# Recognizing a strand-and-loop surface on a fucosidase-type protein

A surface of short strands and loops, where small residues lie among charged ones, poses a twofold chemical problem. A binder must fit closely against exposed backbone and modest nonpolar patches while accommodating the polar groups around them. Here the surface belongs to an alpha-L-fucosidase C-terminal domain-containing protein from the PVC group of bacteria, and the binder is an antibody Fv. All structures and changes in binding come from computation, not experiment.

Target: MGGRPIRSLVNENLAPYCQEDIRFTVKEGNLYAFVLARPTKDIVIKTLATGGLYEDEIARVSMLGSDERIEWNRSAAGLAIKLPQTLPGQRVVGFEIPAQ

Starting design: VH: DVQLQESGPSLVKPSQTLSLTCSVTGDTLSFFVWSWIRKFPGNRLEYMGYVLINDDTEYNPSLKSRISITRDTSKNQYYLDLNSVTTEDTATYYCANMDLDYWGQGTLVTVSA VL: DIVLTQSPATLSVTPGNSVSLSCRASQSVRSYLHWYQQKSHESPRLLIKAASTRVSGIPSRFSGSGSGTDFTLSINSVETEDFGMYFCQQSKNAILTFGGGTKLEIK

Co-folded model of the target and the binder:
Amino acid sequence: MGGRPIRSLVNENLAPYCQEDIRFTVKEGNLYAFVLARPTKDIVIKTLATGGLYEDEIARVSMLGSDERIEWNRSAAGLAIKLPQTLPGQRVVGFEIPAQ
Amino acid sequence: DVQLQESGPSLVKPSQTLSLTCSVTGDTLSFFVWSWIRKFPGNRLEYMGYVLINDDTEYNPSLKSRISITRDTSKNQYYLDLNSVTTEDTATYYCANMDLDYWGQGTLVTVSA
Amino acid sequence: DIVLTQSPATLSVTPGNSVSLSCRASQSVRSYLHWYQQKSHESPRLLIKAASTRVSGIPSRFSGSGSGTDFTLSINSVETEDFGMYFCQQSKNAILTFGGGTKLEIK
């Protein structure tokens, strides 16, 4: 390291997030998917593919902080979401997937 | 109200690249995944792979790195390139969506010297 | 890689009789198993999705059953228009696979 330690500033993530970095939470049975970087292209959430660990049917997908109708499709390739026209916030975009 | 149509050569020589185009018309907003499938003589179907709306691809391991699937959103077209073909690649080629409920008519490609 | 094995390879039947076609998966596909009909010189037609859900416009004489690794397509009172190839297909894994097919032919 050339004698310049920065150990006191160790970040949890040493690389910036990209739009493929997704974080999930569950609240009151509803699934929330957070895209950890502001998306600039259509979104694919591969961990929500049919046949994967999320076994429930997905019937609706909405964007947190927006009334924009979300165009989406779930298949064995993943949950595909067309890039919304207007994104709320600066960095993180959240999607709500209600319980069935 | 979605239609798919394959186009390209019907005859390709061994060692060349097979290149096909799928043109998608109608309600294209319903398409999220663009697939290629082929049917060999003897009625065996093989799923070749797909391209997603974010341009990610997934290919059948049996095709190794010979296959490339790409798309041009401005033309509502997507493409199959299969390199280094042999007579074993003779098949009817179909384009389809991921759920395989929309299929093109199919185009027969013969690989022959 | 999920292998689907269809049996029998050929099934001869007199119109009016009922038949069952088998599809076995090498590992569980849960209910992500679909059935297609393909007649000569035509594209495949989806009949049954998700093991048992008949697609709109498909006659009620077609039905599907099973889950996990063992699946059946049943055709009650076969009609002459039903002859052709039948394929099962799994969508549990992203690289989709097809069974080898069952040819339904007139006895």
């Amino acid at each position: 390291m050339g004698g310049r330690p920065i150990r006191s500033l160790v970040n949890e993530n040493l690389a910036p997030y990209c739009q493929e970095d997704i974080r999930f939470t569950v609240k009151e049975g509803n699934l929330y998917a957070f895209v950890l970087a502001r998306p600039t292209k259509d979104i694919v959430i591969k961990t929500l593919a049919t046949g994967g660990l999320y076994e429930d049917e997905i019937a609706r997908v909405s964007m947190l902080g927006s009334d924009e109708r979300i165009e989406w499709n779930r298949s064995a390739a993943g949950l595909a979401i067309k890039l919304p026209q207007t994104l709320p916030g600066q960095r993180v975009v959240g999607f709500e997937i209600p319980a069935q | 109200d979605v239609q798919l149509q394959e186009s390209g050569p019907s005859l390709v020589k061994p060692s060349q690249t097979l290149s096909l185009t799928c043109s998608v018309t109608g309600d294209t907003l319903s398409f999220f995944v663009w697939s290629w499938i082929r049917k060999f003589p003897g009625n065996r179907l093989e799923y070749m792979g797909y391209v997603l709306i974010n341009d990610d691809t997934e290919y059948n391991p049996s095709l190794k790195s010979r296959i490339s699937i790409t798309r041009d959103t401005s033309k509502n077209q997507y493409y199959l390139d299969l390199n280094s073909v042999t007579t074993e690649d003779t098949a009817t080629y179909y384009c389809a969506n991921m759920d395989l409920d929309y299929w093109g008519q199919g185009t027969l490609v013969t690989v022959s010297a | 890689d999920i292998v689907l094995t269809q049996s029998p390879a050929t099934l001869s039947v007199t119109p009016g009789n009922s038949v069952s076609l088998s599809c076995r998966a090498s590992q569980s596909v849960r209910s992500y198993l679909h059935w297609y009909q393909q007649k000569s010189h035509e594209s495949p037609r989806l009949l049954i999705k998700a093991a048992s859900t008949r697609v709109s416009g498909i006659p009620s004489r077609f039905s599907g059953s099973g889950s996990g690794t063992d699946f059946t397509l049943s055709i009650n009172s076969v009609e002459t228009e039903d002859f052709g190839m039948y394929f099962c297909q799994q969508s549990k894994n992203a690289i989709l696979t097809f069974g080898g097919g069952t040819k339904l032919e007139i006895k």

Numbering is sequential along each chain, and binder residues are marked VH or VL. At the outset, VH covers target strand residues such as V44, W72 and A80 and the loop at A76 and A77, while VL meets the loop around target G51. Each variant is built from and compared with the current lead, initially the starting design.

## VH L52V and VH D99E

Together, VH L52V in CDR-H2 and VH D99E in CDR-H3 are predicted to boost binding, and the variant becomes the current lead. Valine keeps leucine's contact with target V44. Aspartate only grazes target N73 and S75, whereas the longer glutamate hydrogen-bonds to N73. That bond plausibly outweighs lost packing between VH D56 and target K46, though neither substitution is tested alone.

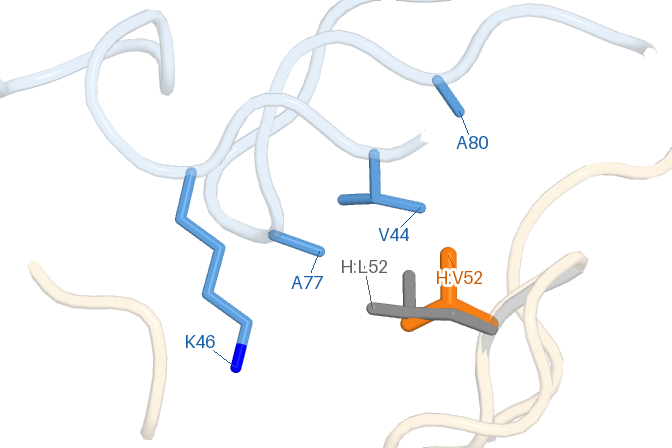
VH L52V beside target V44, K46, A77 and A80, with the old side chain gray, the new one orange and target residues blue. Throughout, dashed lines are the polar contacts of just the one model drawn; some don't hold up in repeat predictions, and the text doesn't count them.

## VH I53A

VH I53A, in CDR-H2, underperforms in silico and is dropped. Isoleucine lies against target D42, A80, I81 and K82, but alanine reaches only D42. VH N54 shifts from target V44 to K41, with which VH D55 gains a salt bridge. These new contacts apparently cannot replace the lost nonpolar bulk.

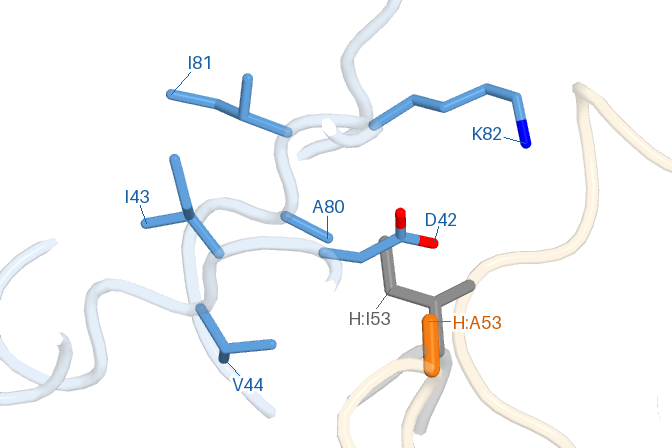
VH I53A with target D42, V44, A80, I81 and K82.

## VH M98L and VL A94L

Pairing VH M98L in CDR-H3 with VL A94L in CDR-L3 is predicted to destabilize the complex severely, so the lead stands. Methionine rests along target S75, A76 and A77, and alanine skims A76. The variant yields no reliable binding geometry. Either branched leucine could crowd this loop.

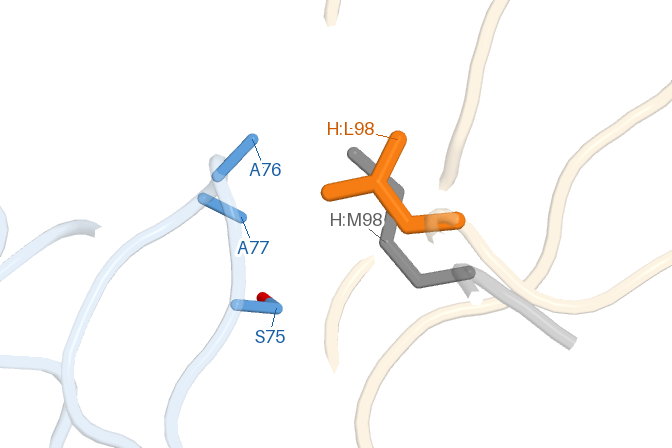
VH M98L with target S75, A76 and A77.

## VH F32S and VL R30K

The variant with VH F32S in CDR-H1 and VL R30K in CDR-L1 underperforms badly in silico and is discarded. Phenylalanine spans target E71, W72, N73, A80 and K82, while arginine touches target E55 and hydrogen-bonds to the G52 backbone. The new complex cannot be modelled with confidence. Serine cannot cover what the ring covers, although lysine may share the blame.

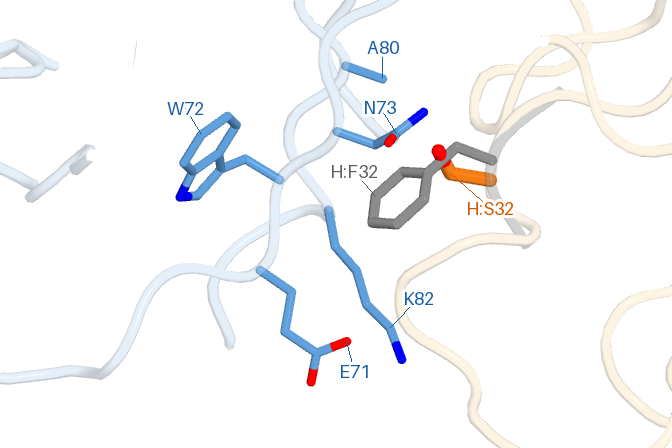
VH F32S with target E71, W72, N73, A80 and K82.

## VH I53Y and VH M98H

VH I53Y and VH M98H are predicted to diminish binding sharply, and neither is kept. Both put polar rings where aliphatic chains fit, one beside target A80 and I81, the other along target S75 to A77. Poor fit is plausible at either site, but no dependable structure emerges to show which.

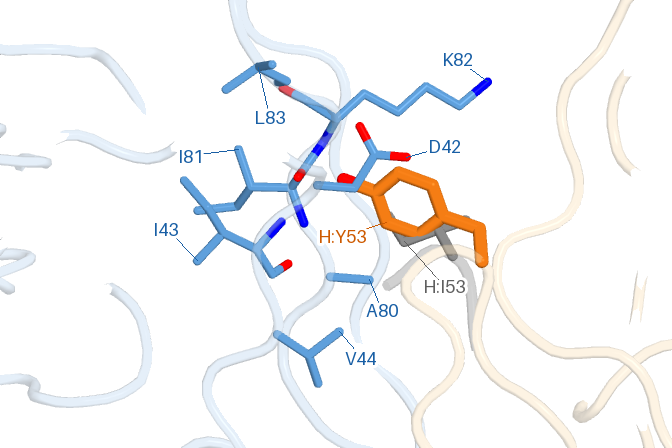
VH I53Y overlaid on the lead's pose, near target D42, A80, I81 and K82.

## VH L29H and VL N93K

With VH L29H in CDR-H1 and VL N93K in CDR-L3, the variant outperforms the lead in silico and replaces it. Histidine retains leucine's backbone hydrogen bond to target K82, which needs no particular side chain. Lysine, like asparagine, only brushes target A76. The contacts do not explain the gain.

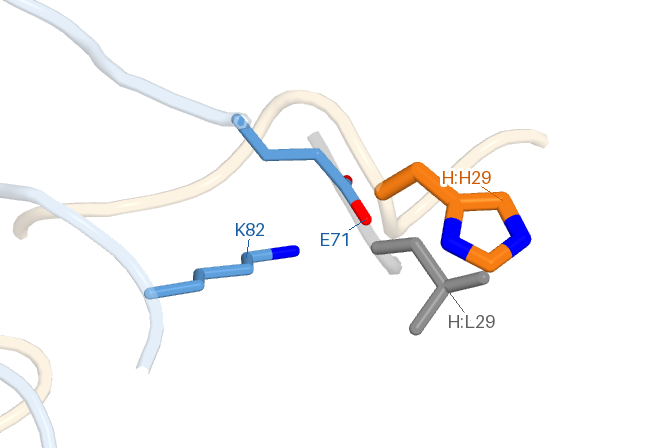
VH L29H with target E71 and K82.

## VL Y32W and VL S91A

A large loss of binding is predicted for VL Y32W in CDR-L1 with VL S91A in CDR-L3, and the lead is retained. Tryptophan still covers target T50 and G51, but tyrosine's hydrogen bond to the G51 backbone disappears, as does that of VL K92. Alanine, like serine, hardly meets the target. The larger ring may unsettle the loop contact, though its effect is not isolated.

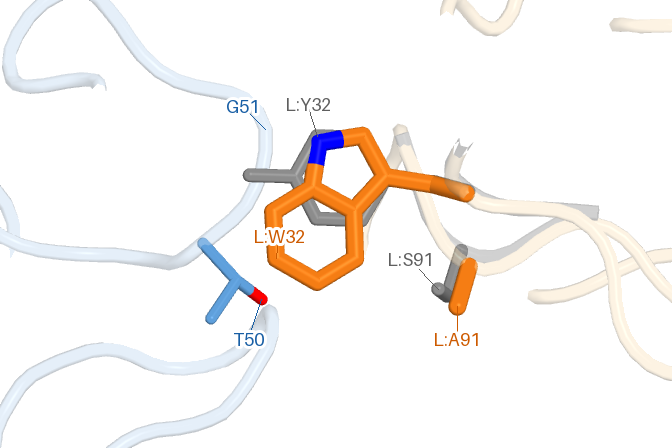
VL Y32W and VL S91A with target T50 and G51.

## VH T28K and VH F32L

VH T28K and VH F32L, both in CDR-H1, are predicted to destabilize the complex greatly and are rejected. No trustworthy pose results. Leucine is nonpolar but lacks the flat face that phenylalanine lays against the strand around target W72. Lysine, replacing a threonine just within reach of target K82, may add charge repulsion.

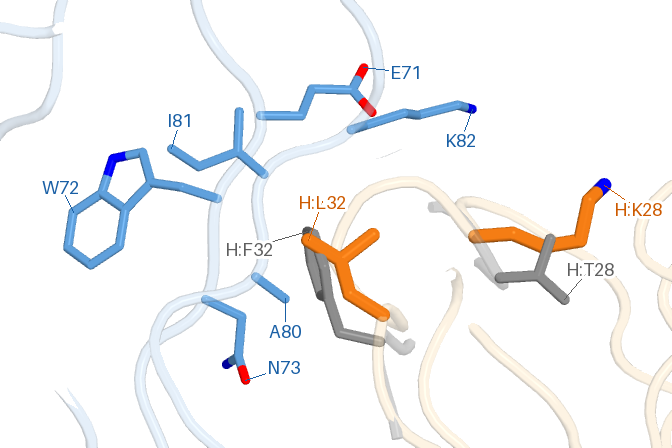
VH F32L and VH T28K with target E71, W72, N73, A80 and K82.

## VH Y50H

VH Y50H, in CDR-H2, is predicted to stabilize the complex, giving a new lead. Both rings rest against target A77, and VH V33 loses its contact with that residue. The smaller imidazole may suit the space better, but the contacts alone do not account for the improvement.

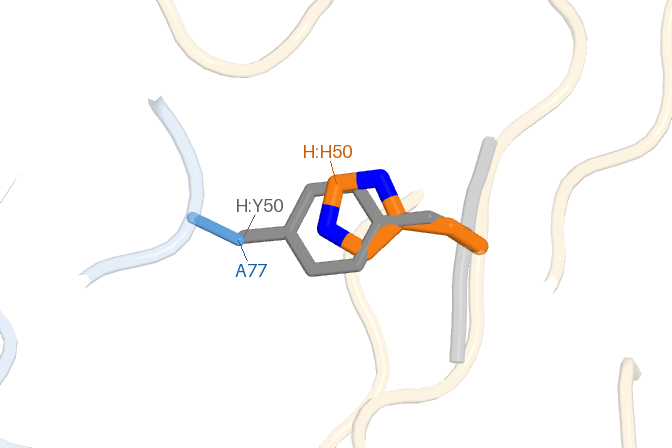
VH Y50H with target A77.

## VH F32D and VL R30N

Combining VH F32D with VL R30N is predicted to diminish binding drastically, leaving the lead unchanged. The variant has no convincing bound structure. Aspartate removes the ring and would bring negative charge near target E71. Neutral asparagine cannot reproduce the salt bridge that arginine now makes with target E55. Either could be costly.

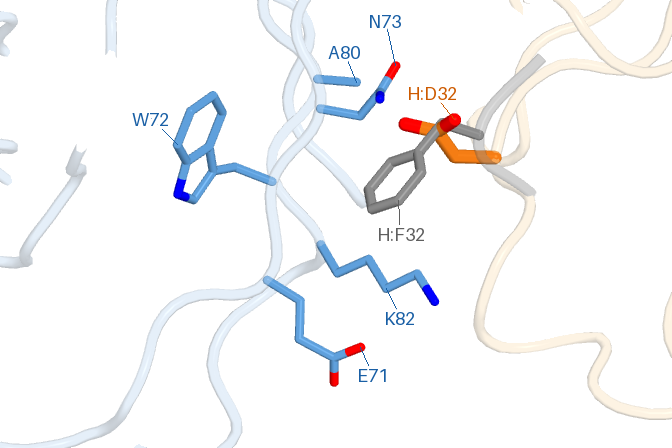
VH F32D overlaid on the lead's pose, with target E71, W72, N73, A80 and K82.

## VH I53V and VL R30K

VH I53V with VL R30K underperforms in silico and is set aside. Valine retains target D42 and K82 but loses A80 and I81. Lysine preserves the salt bridge to target E55 but gives up arginine's packing against G51 and E55, and VH H50 leaves target A77. Even these conservative substitutions seem to loosen the fit.

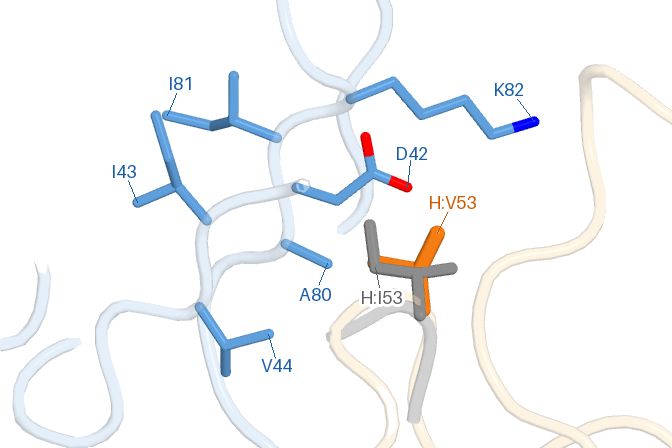
VH I53V with target D42, V44, A80, I81 and K82.

## VL K92T and VL A94H

Two CDR-L3 substitutions, VL K92T and VL A94H, are predicted to weaken binding greatly and are not adopted. Lysine lies against target G51 and hydrogen-bonds to its backbone, whereas threonine scarcely reaches it. Alanine now sits against target A76, but histidine finds no stable partner. VL R30 also loses packing with target E55, suggesting a broader loosening of VL.

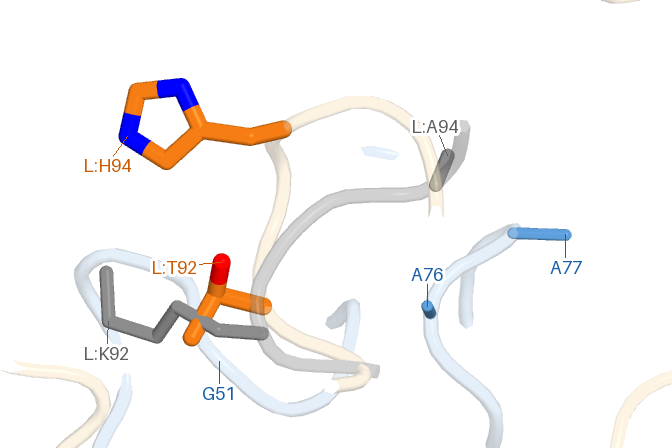
VL K92T and VL A94H with target G51, A76 and A77.

## VH N54Y and VL A94F

In silico, VH N54Y in CDR-H2 with VL A94F falls far below the lead, which stays. Asparagine contacts target V44 and alanine contacts target A76, but the variant cannot be placed reliably. One or both aromatic rings may be too large for these positions.

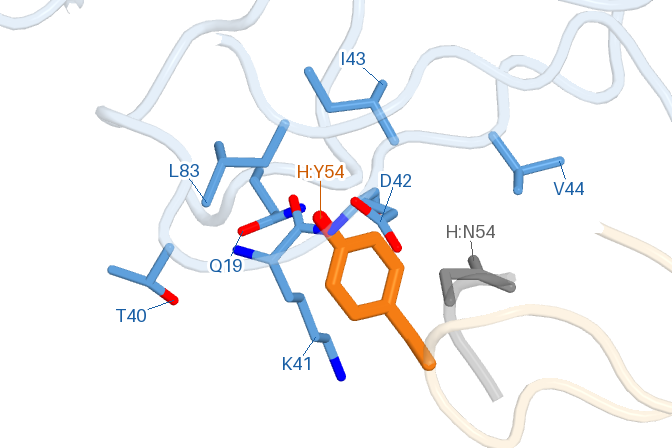
VH N54Y overlaid on the lead's pose, near target K41, D42, I43 and V44.

## VH H50Y and VL R30G

VH H50Y with VL R30G is predicted to destabilize the complex markedly and goes no further. Tyrosine keeps the contact with target A77, and VH V33 regains its own. Glycine forfeits arginine's packing against target G51 and its salt bridge with E55. Because the variant also reverses an earlier gain, the loss cannot be assigned wholly to glycine.

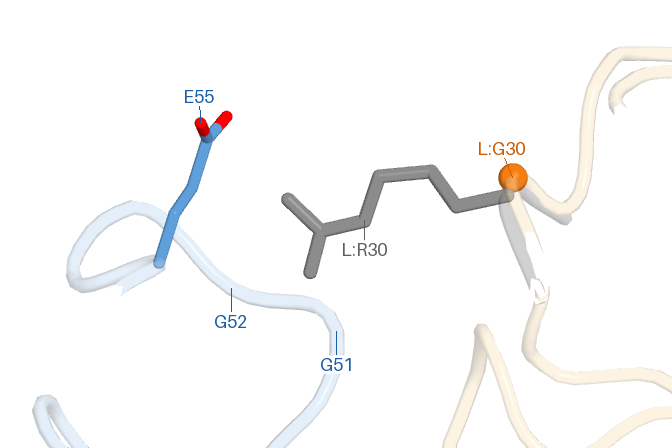
VL R30G with target G51, G52 and E55.

## VL A94I

On its own, VL A94I is predicted to diminish binding steeply, so alanine stays. Isoleucine contacts target A77 instead of A76, while VH H50 loses A77 and VH V52 loses target V44. A new hydrogen bond from VH H29 to target E71 does not compensate. Added bulk seems to displace neighboring contacts, consistent with the results for leucine, histidine and phenylalanine here.

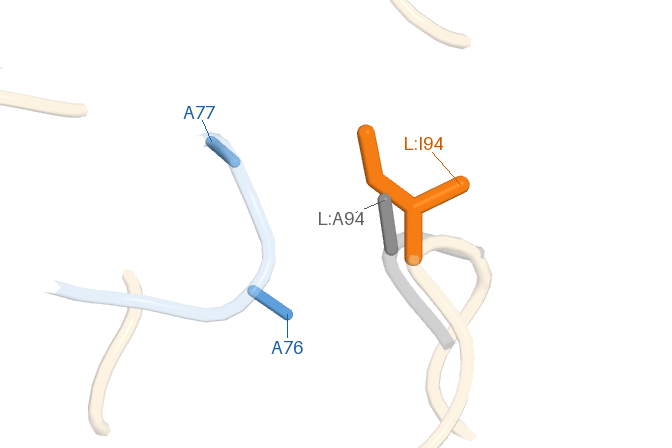
VL A94I with target A76 and A77.

## VL Y32F

VL Y32F leaves predicted binding essentially unchanged, and the lead keeps tyrosine. Both rings cover target T50 and G51, and in this lead tyrosine makes no hydrogen bond to the target, so its hydroxyl appears dispensable. VL R30 loses its G51 contact and E55 salt bridge without evident cost, which cautions against treating that bridge as essential.

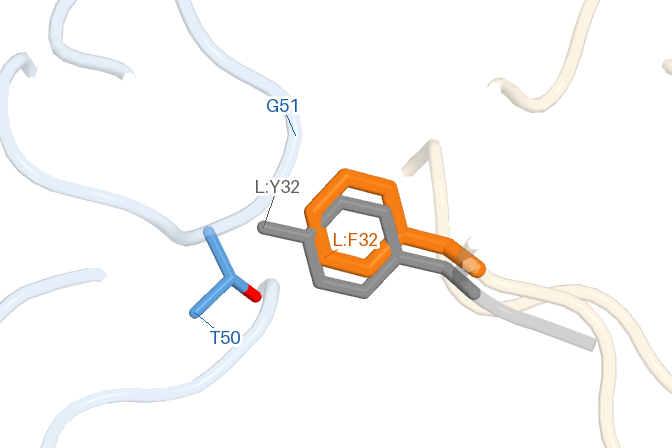
VL Y32F with target T50 and G51.

## VH H50Y and VL S91H

The pair VH H50Y and VL S91H underperforms by a wide margin in silico and is not carried forward. Tyrosine again meets target A77, and histidine, like serine, merely grazes target T50 and A76. VH H29 gains a hydrogen bond to target E71, but VL R30 loses its packing against target G51 and VL K92 its hydrogen bond there. The bulkier residue at VL 91 may disturb its neighbors, adding to the cost of the reversion.

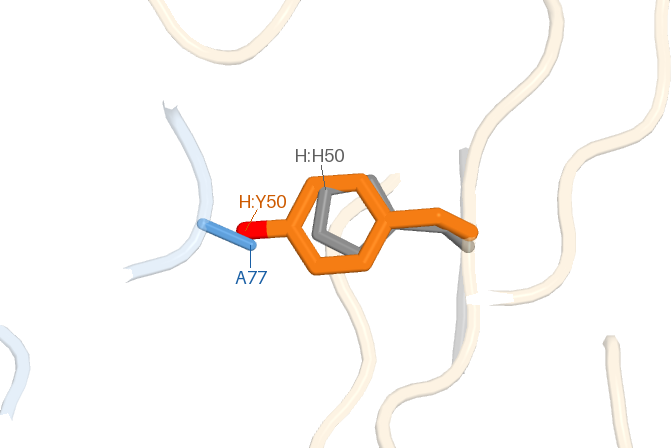
VH H50Y with target A77.

## VH I53N and VL R30K

VH I53N with VL R30K is predicted to diminish binding severely, and the lead holds. Lysine keeps the salt bridge to target E55, but asparagine retains only a glancing contact with target D42. VH N54 trades target V44 for K41 and a hydrogen bond to the D42 backbone, and VH H29 loses its bond to target K82. The milder result for VH I53V with the same lysine suggests that this position needs nonpolar character.

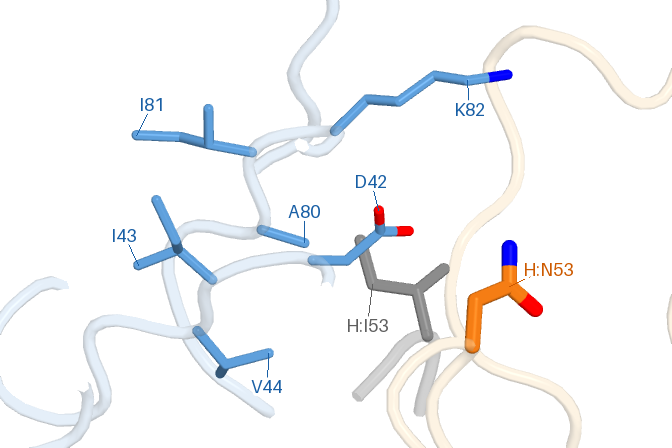
VH I53N with target D42, V44, A80, I81 and K82.

## The resulting design

The best design carries VH L29H, Y50H, L52V and D99E, plus VL N93K. It far outperforms the starting design in silico, and its interface is modelled with confidence.

Final design: VH: DVQLQESGPSLVKPSQTLSLTCSVTGDTHSFFVWSWIRKFPGNRLEYMGHVVINDDTEYNPSLKSRISITRDTSKNQYYLDLNSVTTEDTATYYCANMELDYWGQGTLVTVSA VL: DIVLTQSPATLSVTPGNSVSLSCRASQSVRSYLHWYQQKSHESPRLLIKAASTRVSGIPSRFSGSGSGTDFTLSINSVETEDFGMYFCQQSKKAILTFGGGTKLEIK

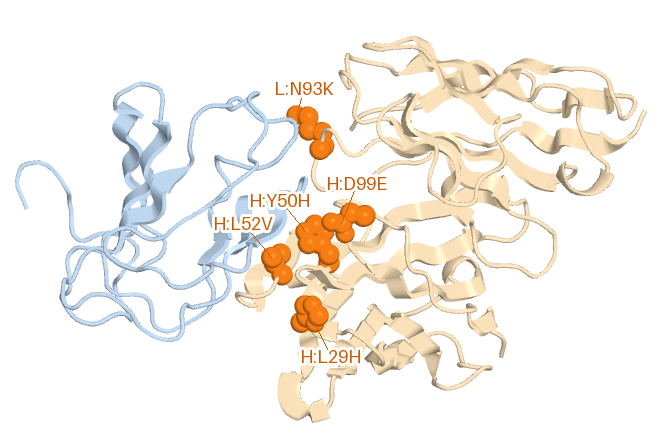
The final complex, with the target pale blue, the binder pale orange and side chains that differ from the start as orange spheres.

## What this target wants from a binder

The predictions favor nonpolar coverage of the target's strands, with isoleucine at VH 53 against A80 and I81 and phenylalanine at VH 32 beside W72. Smaller or polar residues at VH 53 fare worse. Every replacement of VH F32 also fares badly, though always alongside another substitution.

Around target A76 and A77, the predictions favor restraint in size: alanine at VL 94, histidine over tyrosine at VH 50 and, less certainly, flexible methionine at VH 98. Valine at VH 52 and glutamate at VH 99, which reaches target N73, are favored as a pair.

At the target's G51 loop, the preferred arrangement is a tyrosine or phenylalanine ring at VL 32, lysine at VL 92 hydrogen-bonding to the backbone and, tentatively, arginine at VL 30. The changes to avoid are those that strip the nonpolar coverage, add bulk at VL 94 or break the hydrogen bond between VL K92 and target G51.